# Shaping a minibinder against a Snodgrassella DUF4240 protein

A tryptophan near the N-terminus is the most distinctive residue of this site on the DUF4240 domain-containing protein from Snodgrassella. It sits in a helix rich in nonpolar and aromatic side chains, near an acidic loop.

Target sequence: MESPPIWETVYYNIATYWMLISFMTLEPEQQLQYFEYPPLNQNDKDYERPTKNVLRALIISLGGRSFIDDFDDDENVLKKDEQFHKLLDDRDNTVYSYESFMESDYWIELRKAAKVLLDATEVGFYPDIPKPIEFDYLEELVDPPEFWD

Starting minibinder, 94 residues: HSPGNSPRLFVEDGRLVASGKVGNNVLDIRPPEDSKVVYTDEELKEMEELLERALELVEKLESFTEDSDIEERKEALRELYRVGMKLFRMLMRQ

Predicted starting complex, target first:
């Protein structure tokens, strides 16, 4: 795979985290509209639930990104970004169930923290979150290329 | 539209667009379709400076080799993220 142009990588990383934080401010019932579900051969009610793997991918996608490079001169944003990540990282395997996603204090507090963070940035809600939401590029987008280290 | 080799702000379909090109890098930042923000002359000048700085940083980053100072490369990339987000904030403001 050819390495992408530098600006496209920077643009994509900025936009992706902004999109993910915006997504996290939504009510859980709204979030369900953005996941990809398997093709239908069965009861549709069972197929409108994100799997554990989808919820794990969401958590990993959020955890590998930050506003630190984007807002490094804004202590308020950086502090709220740090607080969001502390909540994100305070988890166990129970958070990955559909029932937890919809009702647990972990996800409720995480959504509240995302809203506080987004408000602090003053950029506004991301326009036109894709359906389905995509976070398959997490490992490629989390850090600068390894050659930076 | 086809931006030239220099950074510029221009209006396309009633929206302010920031555009520029350095080598294979095309900067092309478009606000939401329904944006109606009116910018002051000072804000326009700031956005032009940010766009110009972003293009300078892209050019600098393109010039680094395996022998280049890694800390200098990291700092240039960090600054590009900062400049990019500031430009985004100004263009995406509702």
């Amino acid at each position: 795979m050819e390495s992408p142009p530098i600006w496209e990588t920077v643009y994509y990383n900025i936009a992706t985290y902004w999109m993910l934080i915006s997504f996290m401010t939504l009510e859980p019932e709204q979030q369900l509209q953005y996941f990809e579900y398997p093709p239908l051969n069965q009861n549709d009610k069972d197929y409108e639930r994100p799997t554990k793997n989808v919820l794990r991918a969401l958590i990993i996608s959020l955890g590998g990104r930050s506003f630190i490079d984007d807002f490094d001169d804004d202590e308020n944003v950086l502090k709220k970004d740090e607080q969001f990540h502390k909540l994100l990282d305070d988890r166990d395997n129970t958070v990955y169930s559909y029932e937890s996603f919809m009702e647990s204090d972990y996800w409720i507090e995480l959504r509240k923290a995302a809203k506080v963070l987004l408000d602090a940035t003053e950029v506004g809600f991301y326009p036109d979150i894709p359906k389905p939401i995509e976070f398959d590029y997490l490992e490629e987008l989390v850090d600068p290329p390894e050659f930076w280290d | 539209h086809s931006p030239g080799n220099s950074p510029r702000l221009f209006v396309e379909d009633g929206r302010l667009v920031a555009s520029g090109k350095v080598g294979n890098n095309v900067l092309d930042i478009r606000p939401p379709e329904d944006s109606k923000v009116v910018y002051t002359d000072e804000e326009l000048k700031e956005m032009e400076e940010l766009l110009e700085r972003a293009l300078e940083l892209v050019e600098k980053l393109e010039s680094f080799t395996e022998d280049s100072d890694i800390e200098e490369r990291k700092e240039a990339l960090r600054e590009l993220y900062r400049v990019g987000m500031k430009l985004f904030r100004m263009l995406m403001r509702q």

Every binding verdict here is computed from a predicted structure, and nothing is measured. Each step is compared with the baseline, the best design up to that point.

## Step 1: L77->W

L77, in the binder's second helix, only grazes target I6 and V10. How is binding affected by L77->W?

Prediction: Negatively. The variant has no reliable modelled placement on the target, possibly because tryptophan is too bulky for this spot. The starting design remains the baseline.

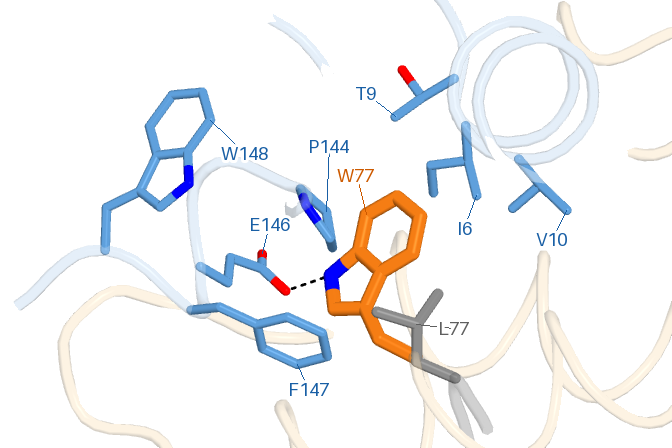
L77->W, with the old side chain gray, the new one orange, and target residues including I6, V10 and F147 blue. In every panel, a dashed line is a polar contact in that particular model; the description keeps to bonds found in a majority of the models.

## Step 2: I29->T, R73->K and Y81->F

Binder I29, in the third strand, rests against target W7. In the second helix, R73 has no stable contact, while Y81 meets target V10, N13, I14 and D69 and hydrogen-bonds to N13. Does this variant retain less affinity than the baseline?

Prediction: Yes, it is expected to retain less, and it is dropped. T29 leaves W7, K73 stays off the target, and F81 loses D69 and the hydrogen bond. The binder shifts, gaining contacts elsewhere but losing the bonds from its N25 to the target backbone. The missing hydroxyl and the smaller strand residue may both contribute.

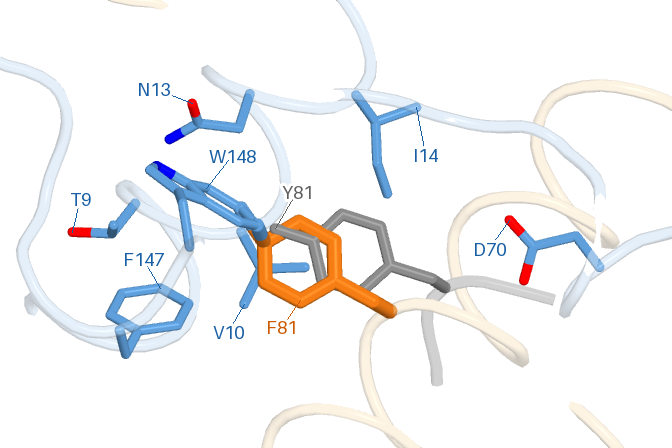
Y81->F beside target V10, N13, I14 and F147.

## Step 3: G20->L, E43->D and Q94->R

Binder G20 lies in the second strand, E43 in the first helix and Q94 at the C-terminus. None steadily touches the target. Is this variant worse at binding than the baseline?

Prediction: No, it is predicted to be far better, and all three substitutions enter the baseline. L20 now lies against target W7, while D43 and R94 find no stable partner. Binder A54 also reaches W7, and L27 and I29 meet target Y11, although I29 leaves W7 and N25 loses its backbone bonds. Fuller burial of the tryptophan is a plausible cause, but this step does not separate the substitutions.

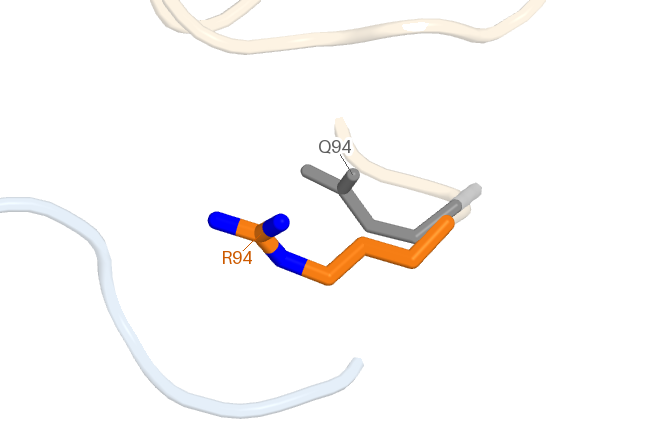
Q94->R, with no target residue near enough to be drawn.

## Step 4: E62->V

E62, in the binder's first helix, now just brushes target I6. Could E62->V weaken the interaction?

Prediction: Unlikely; computed binding stays similar, and the baseline keeps E62. Valine also just brushes I6, probably too lightly for its hydrophobicity to matter. Elsewhere, binder R94 gains target G124, and binder R82 loses its salt bridge to D72.

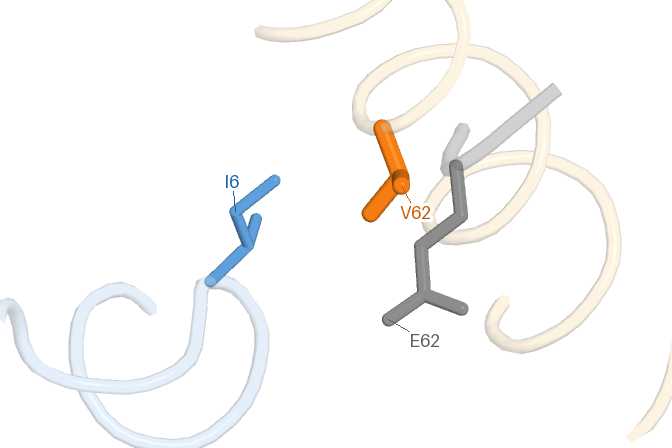
E62->V beside target I6.

## Step 5: M85->H, L87->D and M92->G

Along the binder's second helix, M85 nestles among target I14, F67, D70 and F71, L87 touches W7, and M92 touches W18. How do these substitutions affect binding?

Prediction: Very negatively, so they are discarded. No dependable bound arrangement emerges. A charge beside W7, a polar ring in place of methionine and a helix-loosening glycine could each be costly.

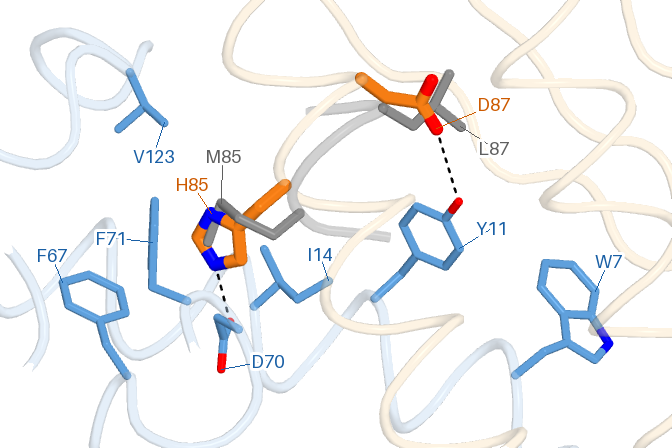
M85->H and L87->D near target W7, I14, F67 and F71.

## Step 6: L20->V

Binder L20 reaches from the second strand to target W7. Does the L20->V variant retain less affinity than the baseline?

Prediction: Yes, far less by computation, and L20 stays. The binder can no longer be placed with confidence. Valine suits strands and is still nonpolar, so its shorter reach is the likely problem.

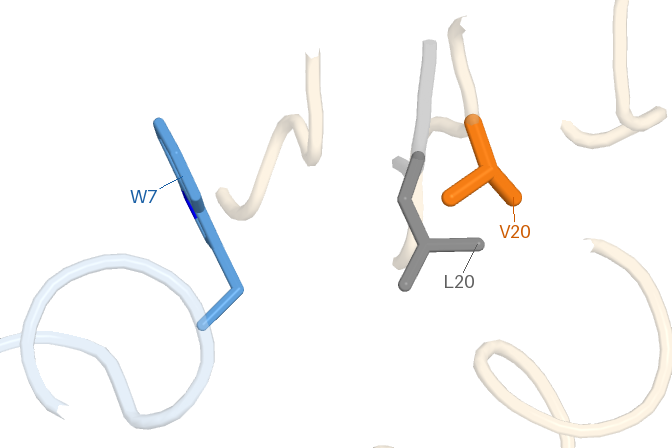
L20->V beside target W7.

## Step 7: L27->H, K45->A and R78->D

Binder L27, in the third strand, touches target W7, E8 and Y11. K45, in the first helix, has no stable contact. R78, in the second, touches target D72 and forms a salt bridge with D69. Is this variant worse at binding than the baseline?

Prediction: Yes, it is modelled as worse and is set aside. H27 keeps W7 and Y11 but loses E8, A45 stays off the target, and D78 puts a negative charge near D69. Repulsion from the acidic loop is a reasonable suspect, though the other substitutions may share the blame.

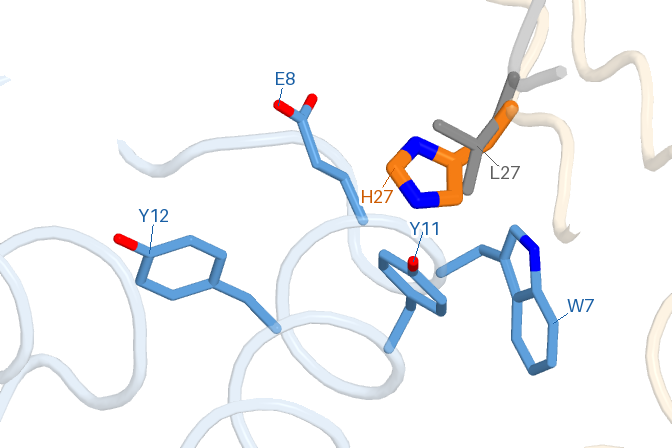
L27->H near target W7, E8, Y11 and Y12.

## Step 8: L27->K

Binder L27, against target W7, E8 and Y11, now changes alone. Could L27->K weaken the interaction?

Prediction: Unlikely; it is expected to stay similar, and the baseline keeps leucine. Lysine touches the same residues, while W7 gains binder I29 and loses A54. Lysine's long hydrocarbon stem probably stands in for leucine, with its charge tolerated near E8.

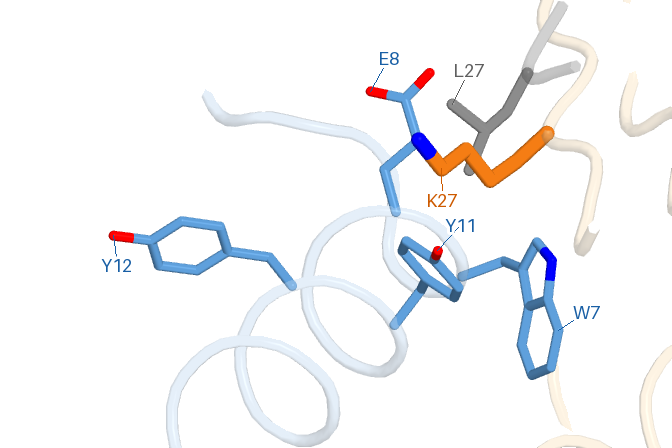
L27->K near target W7, E8, Y11 and Y12.

## Step 9: Y81->W

Y81, in the binder's second helix, contacts target V10, N13, I14, D69 and D70, hydrogen-bonding to N13. How is binding affected by Y81->W?

Prediction: Very negatively, and tyrosine stays. The modelled complex becomes uncertain. The larger ring system may not fit between the target's helix and loop, or may fail to reproduce the bond to N13.

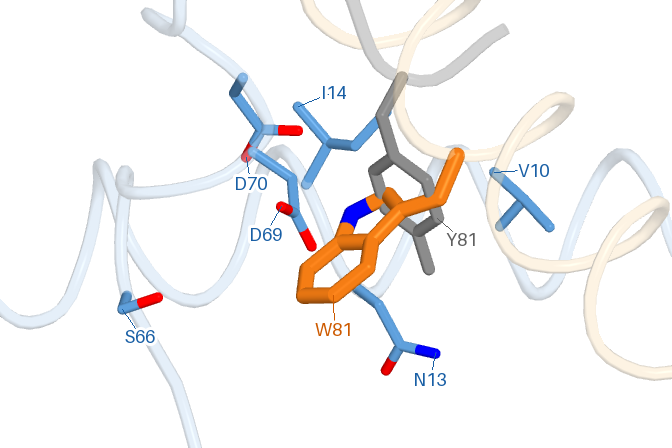
Y81->W among target V10, N13, I14, D69 and D70.

## Step 10: Y81->L

The same binder tyrosine, spanning the target's helix and acidic loop, becomes a smaller nonpolar residue. Does the Y81->L variant retain less affinity than the baseline?

Prediction: Yes, its predicted affinity is much lower, so it is dropped. Again no trustworthy placement emerges. Together with tryptophan, and less directly the phenylalanine variant, this suggests that both the shape and the hydroxyl of tyrosine matter.

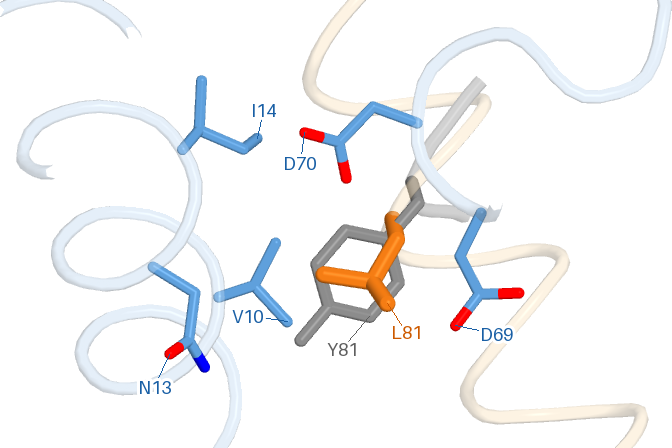
Y81->L among target V10, N13, I14, D69 and D70.

## Step 11: P32->A

P32, in a binder loop, leans on target P127. Is the P32->A variant worse at binding than the baseline?

Prediction: Yes, it is computed to be worse, and proline is retained. Alanine scarcely reaches P127. The proline ring probably supplies contact surface and may also steady the loop.

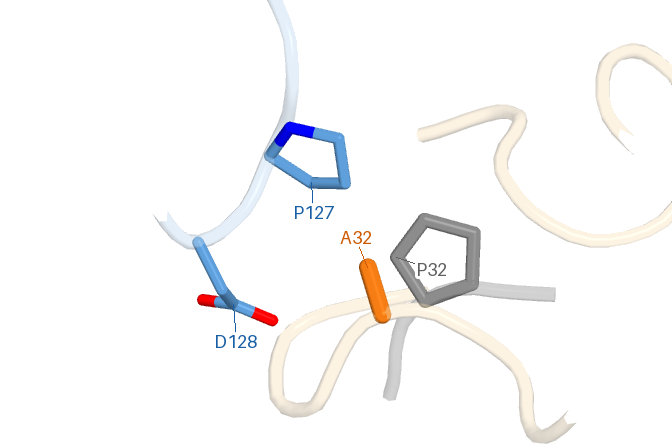
P32->A beside target P127 and D128.

## Step 12: L80->R, R82->Q and M92->I

In the binder's second helix, L80 touches target W7 and V10, R82 touches D73 and forms a salt bridge with D72, and M92 meets W18. Could these substitutions weaken the interaction?

Prediction: Yes, they are expected to weaken it greatly, and none is kept. With the binder's position uncertain, new contacts cannot be assigned. Arginine in a nonpolar patch and the loss of a positive charge by the acidic loop are both possible causes.

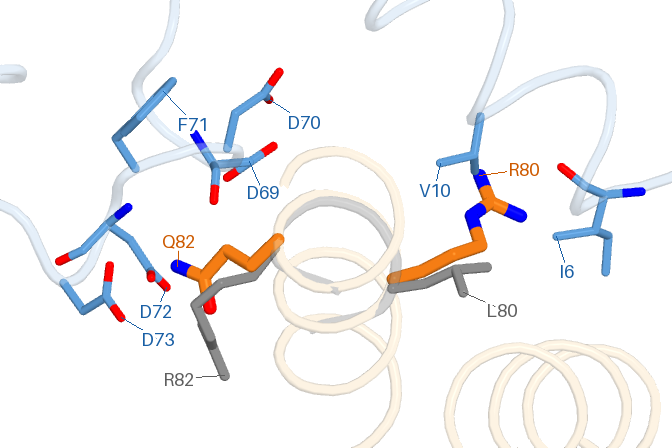
R82->Q and L80->R, laid onto the earlier design's pose, near target I6, V10, D72 and D73.

## Step 13: M85->N

M85, in the binder's second helix, sits against target I14, F67, D70 and F71. How is binding affected by M85->N?

Prediction: Positively, and N85 joins the baseline. Asparagine keeps I14 and F71 and adds hydrogen bonds to target W18 and D72. Nearby, binder Y81 gains F67, R82 trades D72 for F71, R89 reaches D72, and M92 leaves W18. A compact amide seems to suit this boundary between nonpolar and polar surface, making bonds that methionine does not.

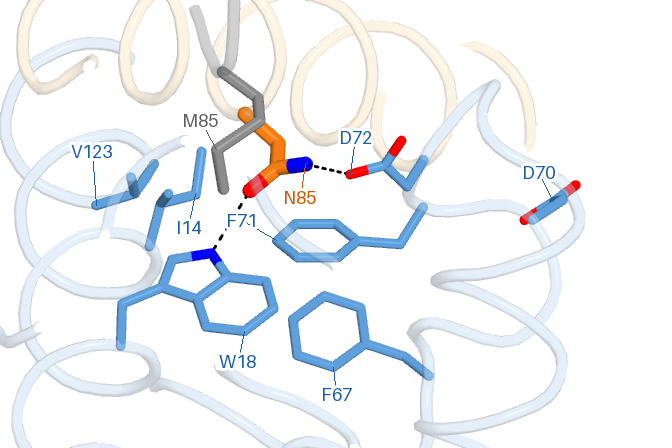
M85->N among target I14, W18, F71 and D72.

## Step 14: L50->Y, K74->E and N85->M

Binder L50 and K74, in the first and second helices, have no lasting target contact. N85 touches target I14 and F71 and bonds to W18 and D72. Does this variant retain less affinity than the baseline?

Prediction: Yes, its modelled affinity is lower, and the baseline stands. Y50 and E74 stay off the target, while M85 touches I14, F67 and F71 without the hydrogen bonds. Their loss is a likely cause given step 13, though the other substitutions could contribute.

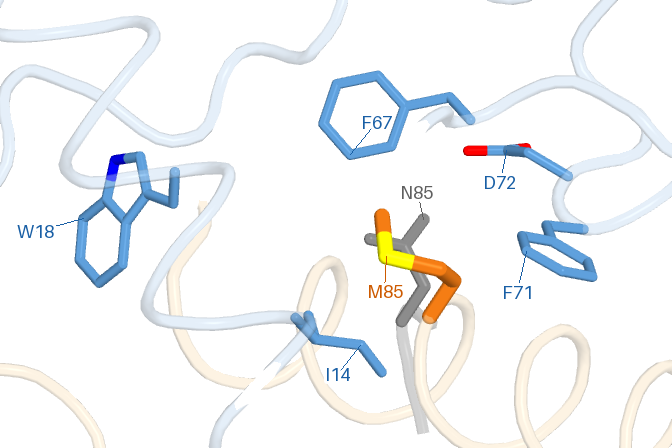
N85->M among target I14, W18, F67, F71 and D72.

## Step 15: R94->L

The binder's terminal R94 touches target G124 and shares a backbone-to-backbone hydrogen bond with E122. Is the R94->L variant worse at binding than the baseline?

Prediction: No, it is predicted to be about equivalent, and R94 stays. Leucine preserves both interactions, and binder I29 regains target W7. A bond made through the backbone presumably depends little on the side chain.

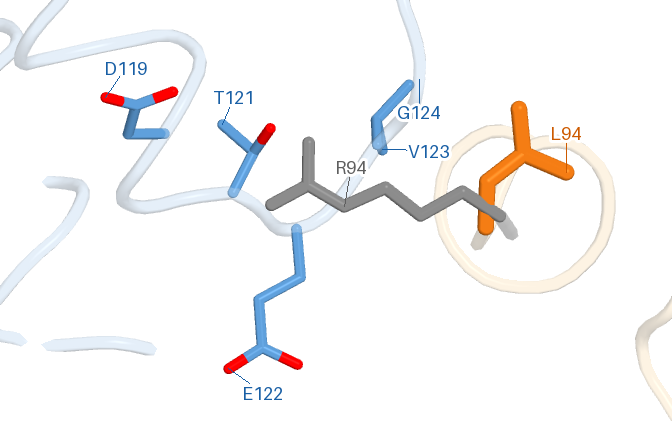
R94->L near target E122, V123 and G124.

## Step 16: L20->V

Binder L20 still rests on target W7, now in a baseline carrying N85. Could L20->V weaken this complex?

Prediction: Yes, computed binding weakens sharply, and leucine is kept. V20 still touches W7, and binder N85 loses target I14. These small changes do not explain so large a drop, though step 6 also suggests that valine fills the space poorly.

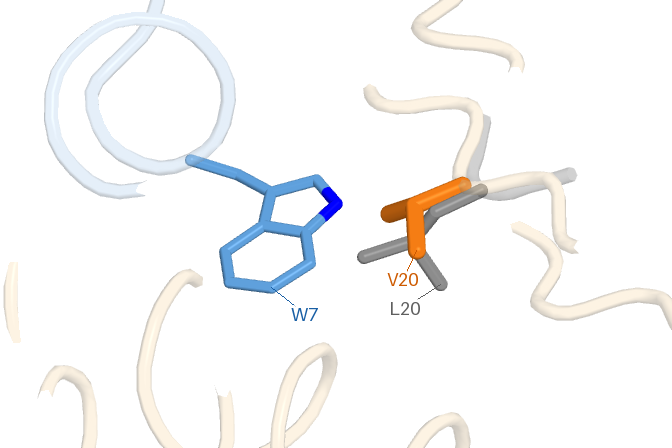
L20->V next to target W7.

## The best design and what the target wants

The best design comes from step 13 and carries G20->L, E43->D, M85->N and Q94->R. It is predicted to bind far better than the start, with a confidently modelled interface.

Final sequence: HSPGNSPRLFVEDGRLVASLKVGNNVLDIRPPEDSKVVYTDEDLKEMEELLERALELVEKLESFTEDSDIEERKEALRELYRVGNKLFRMLMRR

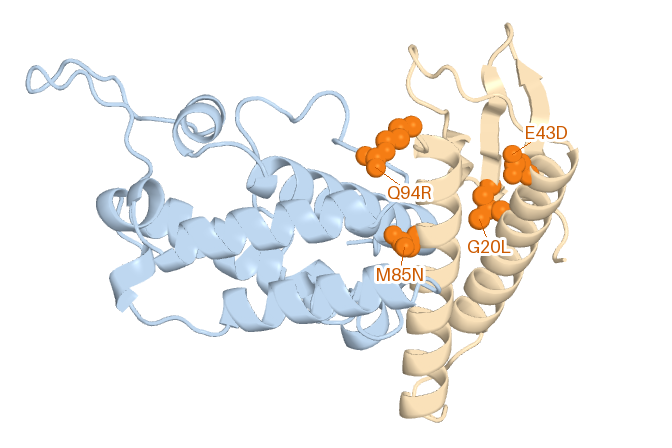
The final complex, with the target pale blue, the binder pale orange and side chains that differ from the start as orange spheres.

The predictions favor a nonpolar enclosure for target W7, formed by binder L20, L27, A54, V58, L80 and L87. Position 20 needs leucine over valine, whereas 27 also accepts lysine. Further along the target helix, they favor tyrosine at binder position 81, bonding to N13, and asparagine at 85, bridging W18 and D72. Binder F88 adds broad aromatic contact, though it is never varied.

At the edges, the favored design keeps P32 against target P127 and presents R82, K86 and R89 to the acidic loop. Binder positions 62 and 94 tolerate the nonpolar replacements tried. The predictions argue against tryptophan at 77 or 81, leucine at 81, alanine at 32 and valine at 20. Less certainly, since these come in combinations, they also discourage charges at 80 or 87 and an acidic residue facing target D69.